# Designing a minibinder against a Dokdonia STAS/SEC14 domain-containing protein

The target was a STAS/SEC14 domain-containing protein from an unclassified Dokdonia.

Target sequence: MSIRELKSLEEIETIYHLDIGSVTMFKNYLVTEFKEGVLLDTKNYQYLASLIKDHFEHLDTFGYISNRLNAYAVVPTALMNTEPFNIPKAKVAIVSYNETSKRSSIFESKFYPFKPEIFDNLPNAVAWVTSDELITNC

Starting minibinder: DEEFYELFKEFKELFKDFKDEAKENKRSKNELKAFYKMFKYILKEFPDDLDEEEFDELLREFDEFLEELEN

Predicted structure:
């Protein structure tokens, strides 16, 4: 399920259509939906990192949802040195839709200095990153 | 180091399981390809801590399996 199937346009602040896929920005979280076969590395993540900073630098915390509708690769060592993943400011969720993706995501997560929460559906990931313990009162 | 070597052992176990899953459907096949890409780039970050012969053999086995899936 895509985030645009779950949320109305009134809740969306901005949608970015990048070469690697789409990024949907909300007030206090974002959802990435990357294309089949993408390799996410430092080079193609750099622009996204700047967008995340511009949108969320004013917040104490924000949500980052990796909605893995398609199979794509992440170079975790390249991302762990990039600002959103280097700062304990992000609440990170991964949505995996099959056991192969889930087990791969668990392995990938071992390289991060934070612990992503892994979900099998998008609504639960959104509820978790926007929980009352986050900036839901803003 | 020894921590990375344990991750490498875990990768081998996952790869073995994913091979069986990849034979069953295209979604699992694509996930295996992504998993392989991820690990291949991780290996490039830690070349000095690894047995190169063991890694070369694993990568060769992986490439051969992916070719079998395309046929």
């Amino acid at each position: 399920m895509s985030i645009r199937e779950l949320k109305s346009l009134e809740e969306i602040e901005t949608i970015y259509h990048l070469d690697i896929g789409s990024v949907t920005m909300f007030k206090n979280y974002l959802v990435t939906e990357f294309k089949e076969g993408v390799l996410l590395d430092t080079k193609n993540y750099q622009y996204l990192a700047s967008l995340i900073k511009d949108h969320f630098e004013h917040l104490d915390t924000f949500g980052y949802i990796s909605n893995r509708l398609n199979a794509y690769a992440v170079v975790p060592t390249a991302l762990m040195n990039t600002e959103p993943f280097n700062i304990p400011k992000a609440k990170v969720a991964i949505v995996s839709y099959n056991e192969t993706s889930k087990r791969s995501s668990i392995f990938e997560s071992k390289f991060y200095p934070f612990k992503p929460e892994i979900f099998d559906n998008l609504p639960n990931a959104v509820a978790w990153v926007t929980s009352d313990e986050l900036i839901t009162n803003c | 180091d020894e921590e990375f070597y344990e991750l490498f052992k875990e990768f081998k176990e996952l790869f073995k399981d994913f091979k069986d899953e990849a034979k069953e459907n295209k979604r699992s096949k694509n996930e295996l390809k992504a998993f392989y890409k991820m690990f291949k780039y991780i290996l490039k970050e830690f070349p000095d801590d690894l047995d190169e012969e063991e890694f070369d053999e694993l990568l060769r086995e992986f490439d051969e399996f992916l070719e079998e899936l395309e046929n």

Nothing here was measured; all structures and binding effects are computational predictions.

## Round 1: S28V

We begin in the binder's second helix, where S28V was predicted to be advantageous. Serine had hydrogen-bonded to the target's T100, and valine only grazed it. Elsewhere, the binder's F18 reached target E99 and its M38 reached target V74, while some first-helix contacts disappeared. The benefit may have come from this resettling, since the local change hardly explains it. V28 joined the parent sequence.

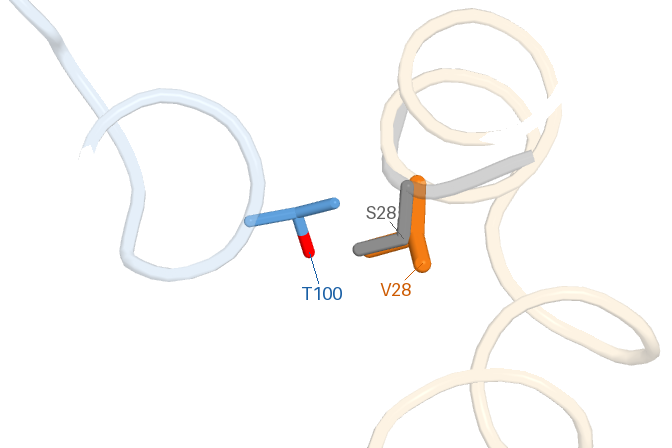
S28V beside target T100, with the old side chain in gray, the new one in orange and target residues in blue. Each close-up shows one of several predicted models, with close polar atoms joined by dashes; the discussion ignores those that don't recur across predictions.

## Round 2: L14S and F18N

The prediction for L14S with F18N, both in the first helix, was severely damaging. Serine traded leucine's packing against target R103 for a hydrogen bond. Phenylalanine had covered target E99, T100 and R103, whereas asparagine scarcely reached R103. The binder's salt bridges from E10 to target K110 and from D17 to target R103 also vanished. This patch probably needed nonpolar bulk, and the pair was discarded.

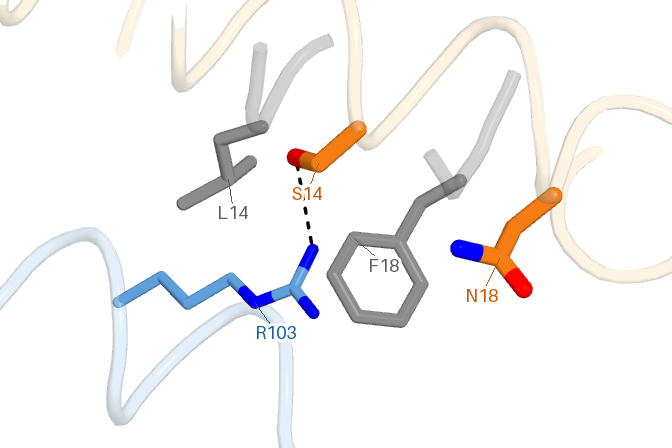
F18N and L14S near target R103, with the old binder laid onto the new pose.

## Round 3: F11Q

On its own, the first-helix mutation F11Q was predicted to be damaging. Phenylalanine had only brushed target F107, while glutamine lay against it and hydrogen-bonded to the backbone of target R103. Why would that fail to help? The same two salt bridges were lost, suggesting that F11 helped position its helix. The parent sequence kept phenylalanine.

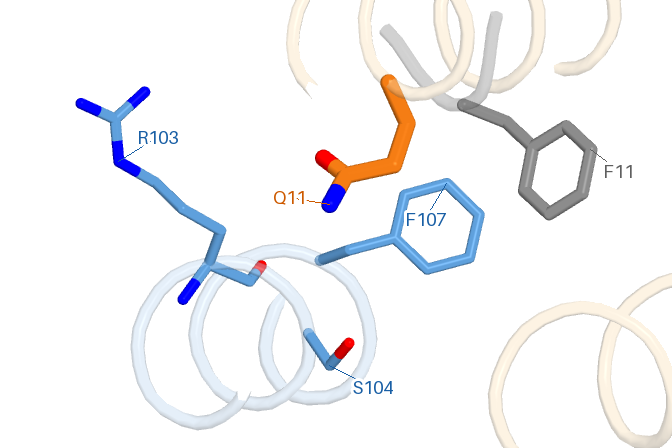
F11Q with target R103, S104 and F107.

## Round 4: F11Y and E31T

Combining F11Y in the first helix with E31T in the second was computed to be highly damaging. Tyrosine made fuller contact with target F107. However, glutamate had stretched across target A71, T100 and S101, and the shorter threonine retained only T100. Lost reach is a plausible cause, although the added hydroxyl at position 11 could also have contributed. Neither was kept.

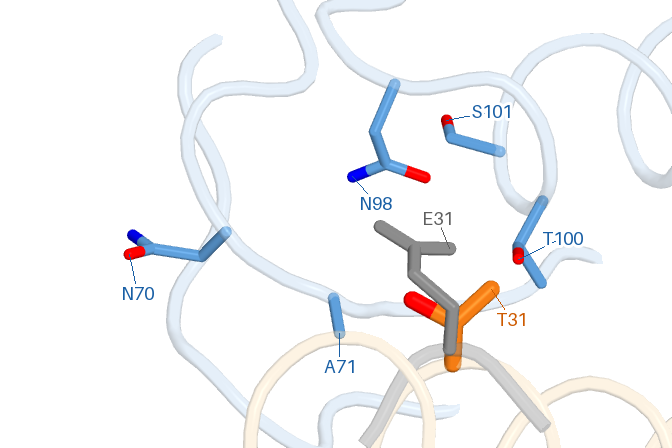
E31T among target N70, A71, N98, T100 and S101.

## Round 5: F35T and I42W

Two second-helix mutations, F35T and I42W, were predicted to be tolerated, with essentially no net change. Phenylalanine had rested against target S104 and F107; threonine still met F107 and hydrogen-bonded to S104. Tryptophan preserved isoleucine's contacts with target P76 and F111 but lost F107. Gains and losses may have balanced, and the parent sequence stayed as it was.

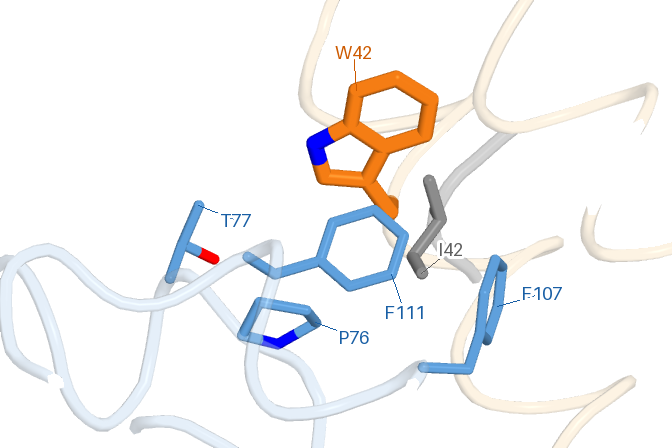
I42W with target P76, T77, F107 and F111.

## Round 6: R27A and E45L

Also in the second helix, R27A with E45L came out as tolerated in the prediction, neither better nor worse. Arginine had hydrogen-bonded to the backbone of target R68 and L69 and leaned on N70, while alanine merely skimmed target N98. Leucine kept glutamate's contact with target T77 and added F111. Either the arginine's bonds mattered little or the new nonpolar contact compensated. The pair was not adopted.

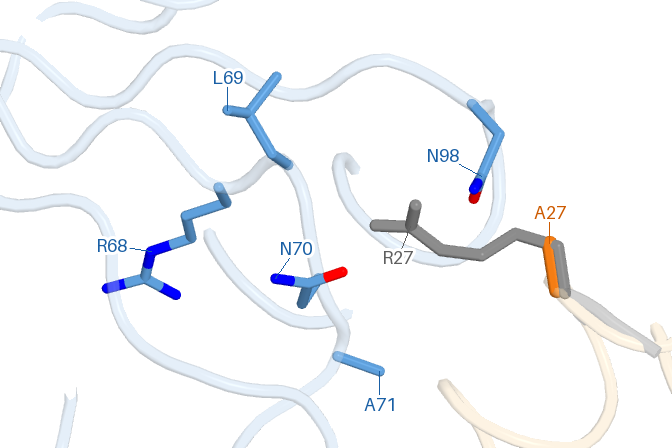
R27A near target R68, L69, N70, A71 and N98.

## Round 7: R27D and F35L

A damaging effect was predicted for the second-helix pair R27D and F35L. Like alanine, aspartate lost the backbone bonds and hardly reached target N98. Leucine met target S104 and F107, just as phenylalanine had. Since alanine and threonine had been tolerated at these positions in other pairs, the negative charge or leucine's particular shape may have been responsible. Both were dropped.

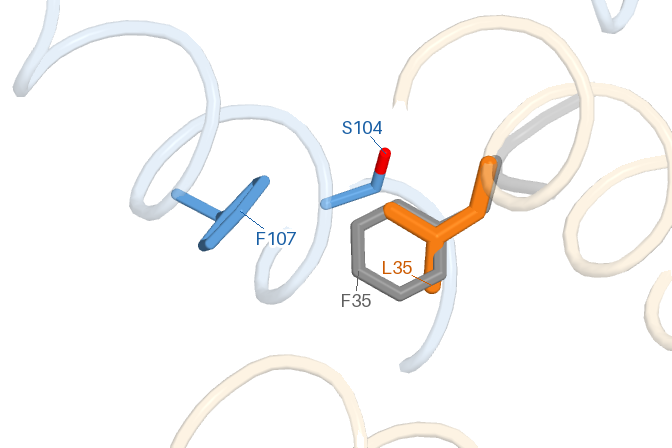
F35L against target S104 and F107.

## Round 8: F18W and N30L

F18W in the first helix, together with N30L in the second, was predicted to be damaging. Tryptophan stayed against target T100 and R103 but gave up E99. Leucine remained beside target E36, yet could not supply asparagine's hydrogen bond to it. Although the binder's R27 gained a salt bridge to E36, that apparently did not repay the losses. The parent sequence was unchanged.

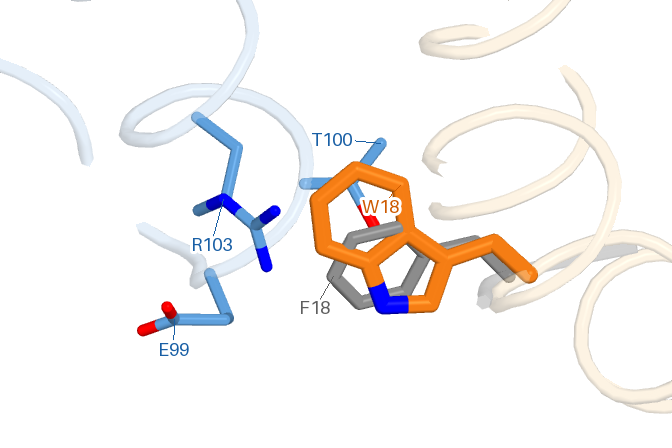
F18W with target E99, T100 and R103.

## Round 9: E13H and L14F

The neighboring first-helix mutations E13H and L14F were tolerated, leaving predicted binding about level. Histidine, like glutamate, was only at the fringe of target R103. Phenylalanine extended leucine's contact with R103 to target T100 and S104. Position 14 therefore seemed to have room for a larger hydrophobic group, but the extra coverage brought this pair no advantage, and it was set aside.

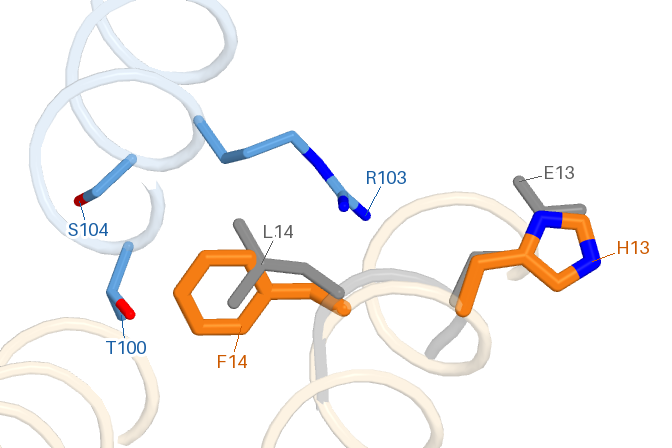
L14F and E13H near target T100, R103 and S104.

## Round 10: D17E and F18L

Further along that helix, D17E with F18L was modelled as damaging. Glutamate preserved aspartate's salt bridge to target R103. Leucine, however, reached only target T100, losing the ring's contacts with E99 and R103. All three replacements of F18 had now lost E99 and fared worse, which points to a preference for phenylalanine, though each came with a second mutation. D17 and F18 stayed.

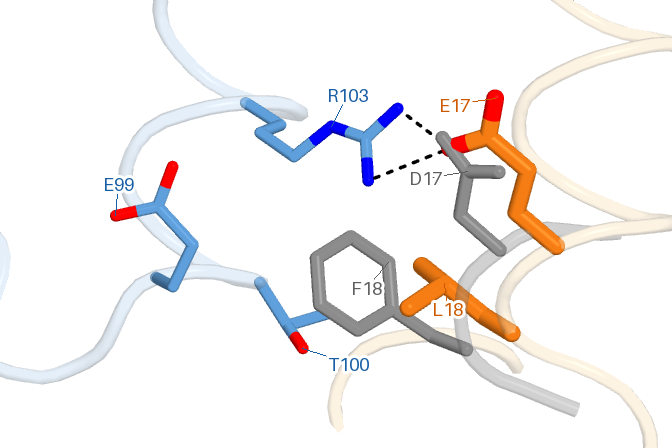
F18L and D17E with target E99, T100 and R103.

## Round 11: R27E and M38F

Back in the second helix, R27E plus M38F was predicted to be damaging. Glutamate lost arginine's backbone bonds, with only a glancing approach to target N98. Phenylalanine kept methionine's contacts with target V74, P76, F107 and E108 and added F111. An acid at position 27 was again a suspect, perhaps because of the nearby target E36, but the rigid ring may also have fitted poorly. Neither mutation went forward.

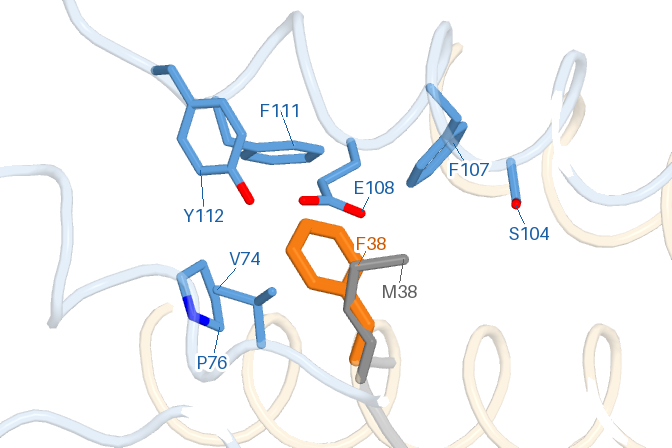
M38F among target V74, P76, F107, E108 and F111.

## Round 12: M38L

Tested alone, M38L was damaging to predicted binding. Leucine still met target F107 but shifted toward L39, A73 and V75, leaving V74, P76 and E108. On the same helix, the binder's A34 and K37 lost target A73, and its I42 lost target P76. Hydrophobicity was evidently not enough, and leucine's shape probably disturbed the local fit. The parent sequence retained methionine.

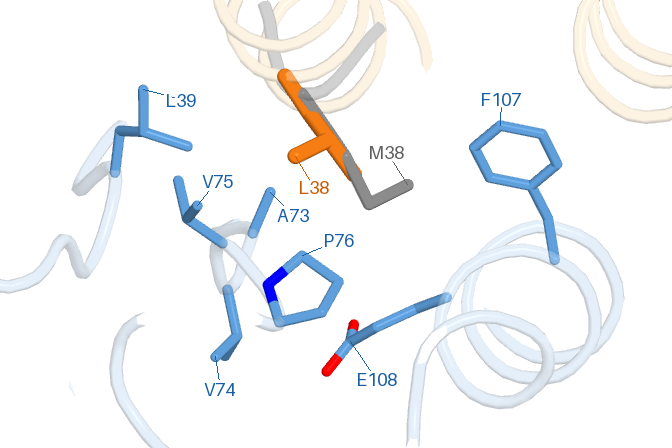
M38L with target L39, A73, V74, V75, P76, F107 and E108.

## Round 13: Y41A

Trimming a second-helix ring with Y41A was predicted to be tolerated, making little difference. Tyrosine had lain across target L39 and V75, and alanine kept only V75. Because this was a single mutation, we can infer that the ring contributed little overall despite its contacts. With no gain, it was not carried forward.

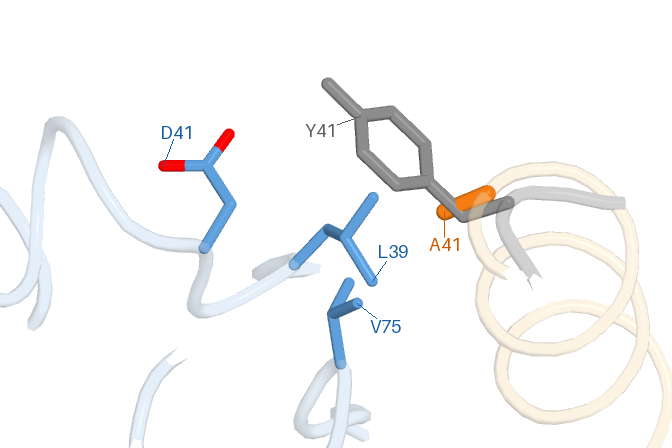
Y41A near target L39, D41 and V75.

## Round 14: L14I and M38T

Pairing L14I in the first helix with M38T in the second was predicted to be advantageous. Isoleucine kept leucine's contact with target R103 and added F107. Threonine gave up methionine's contacts with target F107 and E108, but stayed against P76 and hydrogen-bonded to the backbone of V74. A small hydroxyl-bearing side chain may suit that loop backbone, though the credit cannot be divided between the mutations. Both entered the parent sequence.

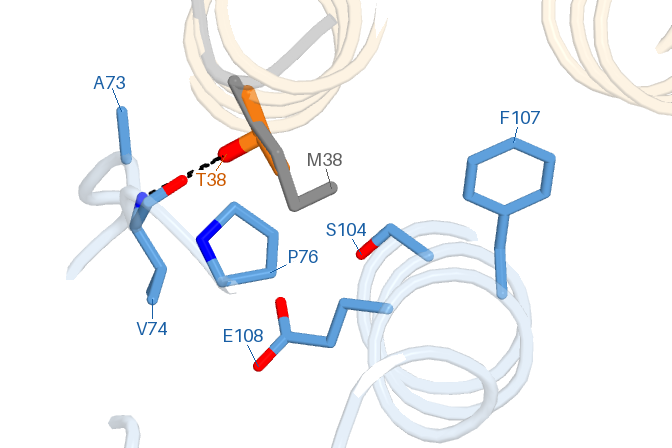
M38T with target A73, V74, P76, S104, F107 and E108.

## Round 15: L7I and K16D

For the first-helix pair L7I and K16D, the computed effect was advantageous. Isoleucine met target F107 and F111, as leucine had, and neither lysine nor aspartate at position 16 made lasting contact with the target. The binder's F11 settled more fully against F107. Subtler packing or altered charge may have helped, but the contacts leave the cause unresolved. Both mutations were retained.

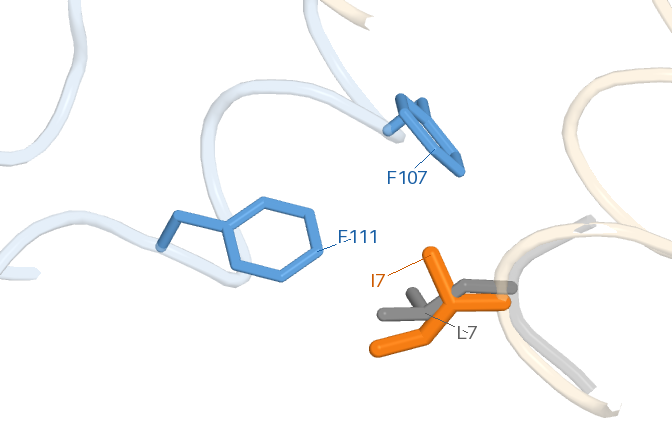
L7I against target F107 and F111.

## Round 16: K37Q and E45Q

Two glutamines in the second helix, K37Q and E45Q, were predicted to be tolerated, with no appreciable effect. At position 37, lysine's contact with target A73 became marginal. At position 45, glutamine stayed against target T77 but lacked the hydrogen bond that glutamate made in the current parent sequence. Neither charge seemed essential, and the pair was not adopted.

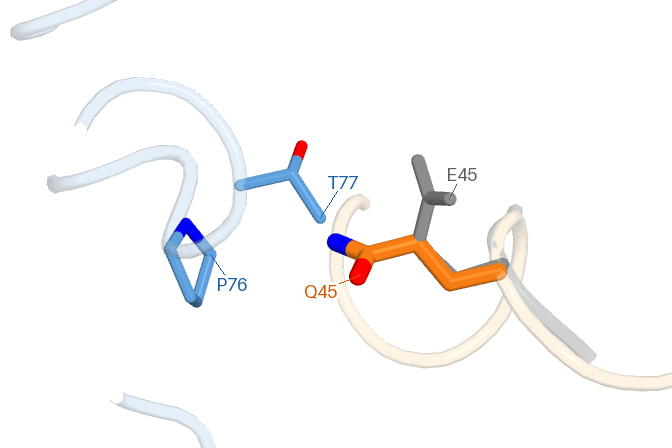
E45Q beside target P76 and T77.

## What this target wants from a binder

The best design came from round 15 and carried L7I, L14I, K16D, S28V and M38T. Its predicted binding was far better than that of the starting design, and its interface was modelled with confidence.

Final sequence: DEEFYEIFKEFKEIFDDFKDEAKENKRVKNELKAFYKTFKYILKEFPDDLDEEEFDELLREFDEFLEELEN

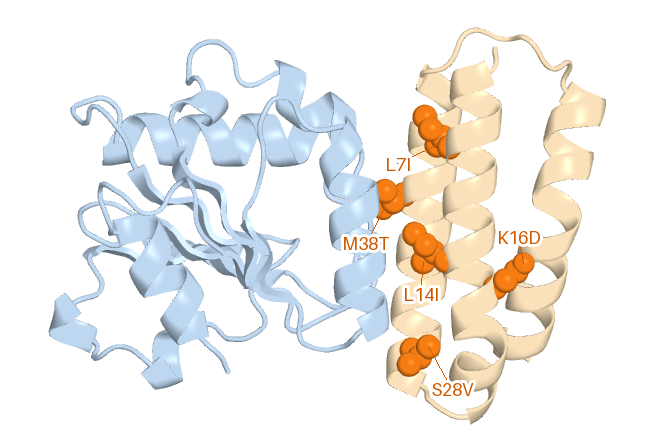
The final complex, with the target in pale blue, the binder in pale orange and side chains that differ from the start as orange spheres.

The predictions favored a hydrophobic face around the target's F107 and F111, supplied by the binder's I7, F11, I14, F35, F39 and I42. They also favored keeping binder F18 across target E99, T100 and R103. Acidic side chains at binder positions 10 and 17 formed salt bridges to target K110 and R103, although their importance was never isolated.

Along the target's loops, the favored design used N30 to hydrogen-bond to target E36, the long E31 to span target A71, T100 and S101, and the small T38 to bond to the backbone of target V74. Valine was preferred to serine at binder position 28, while positions 37, 41 and 45 appeared permissive.

The clearest substitutions to avoid were glutamine at position 11 and leucine at 38, each predicted to be damaging alone. Paired mutations also argued, less decisively, against replacing F18 or N30, shortening E31, or placing serine at 14 or an acid at 27.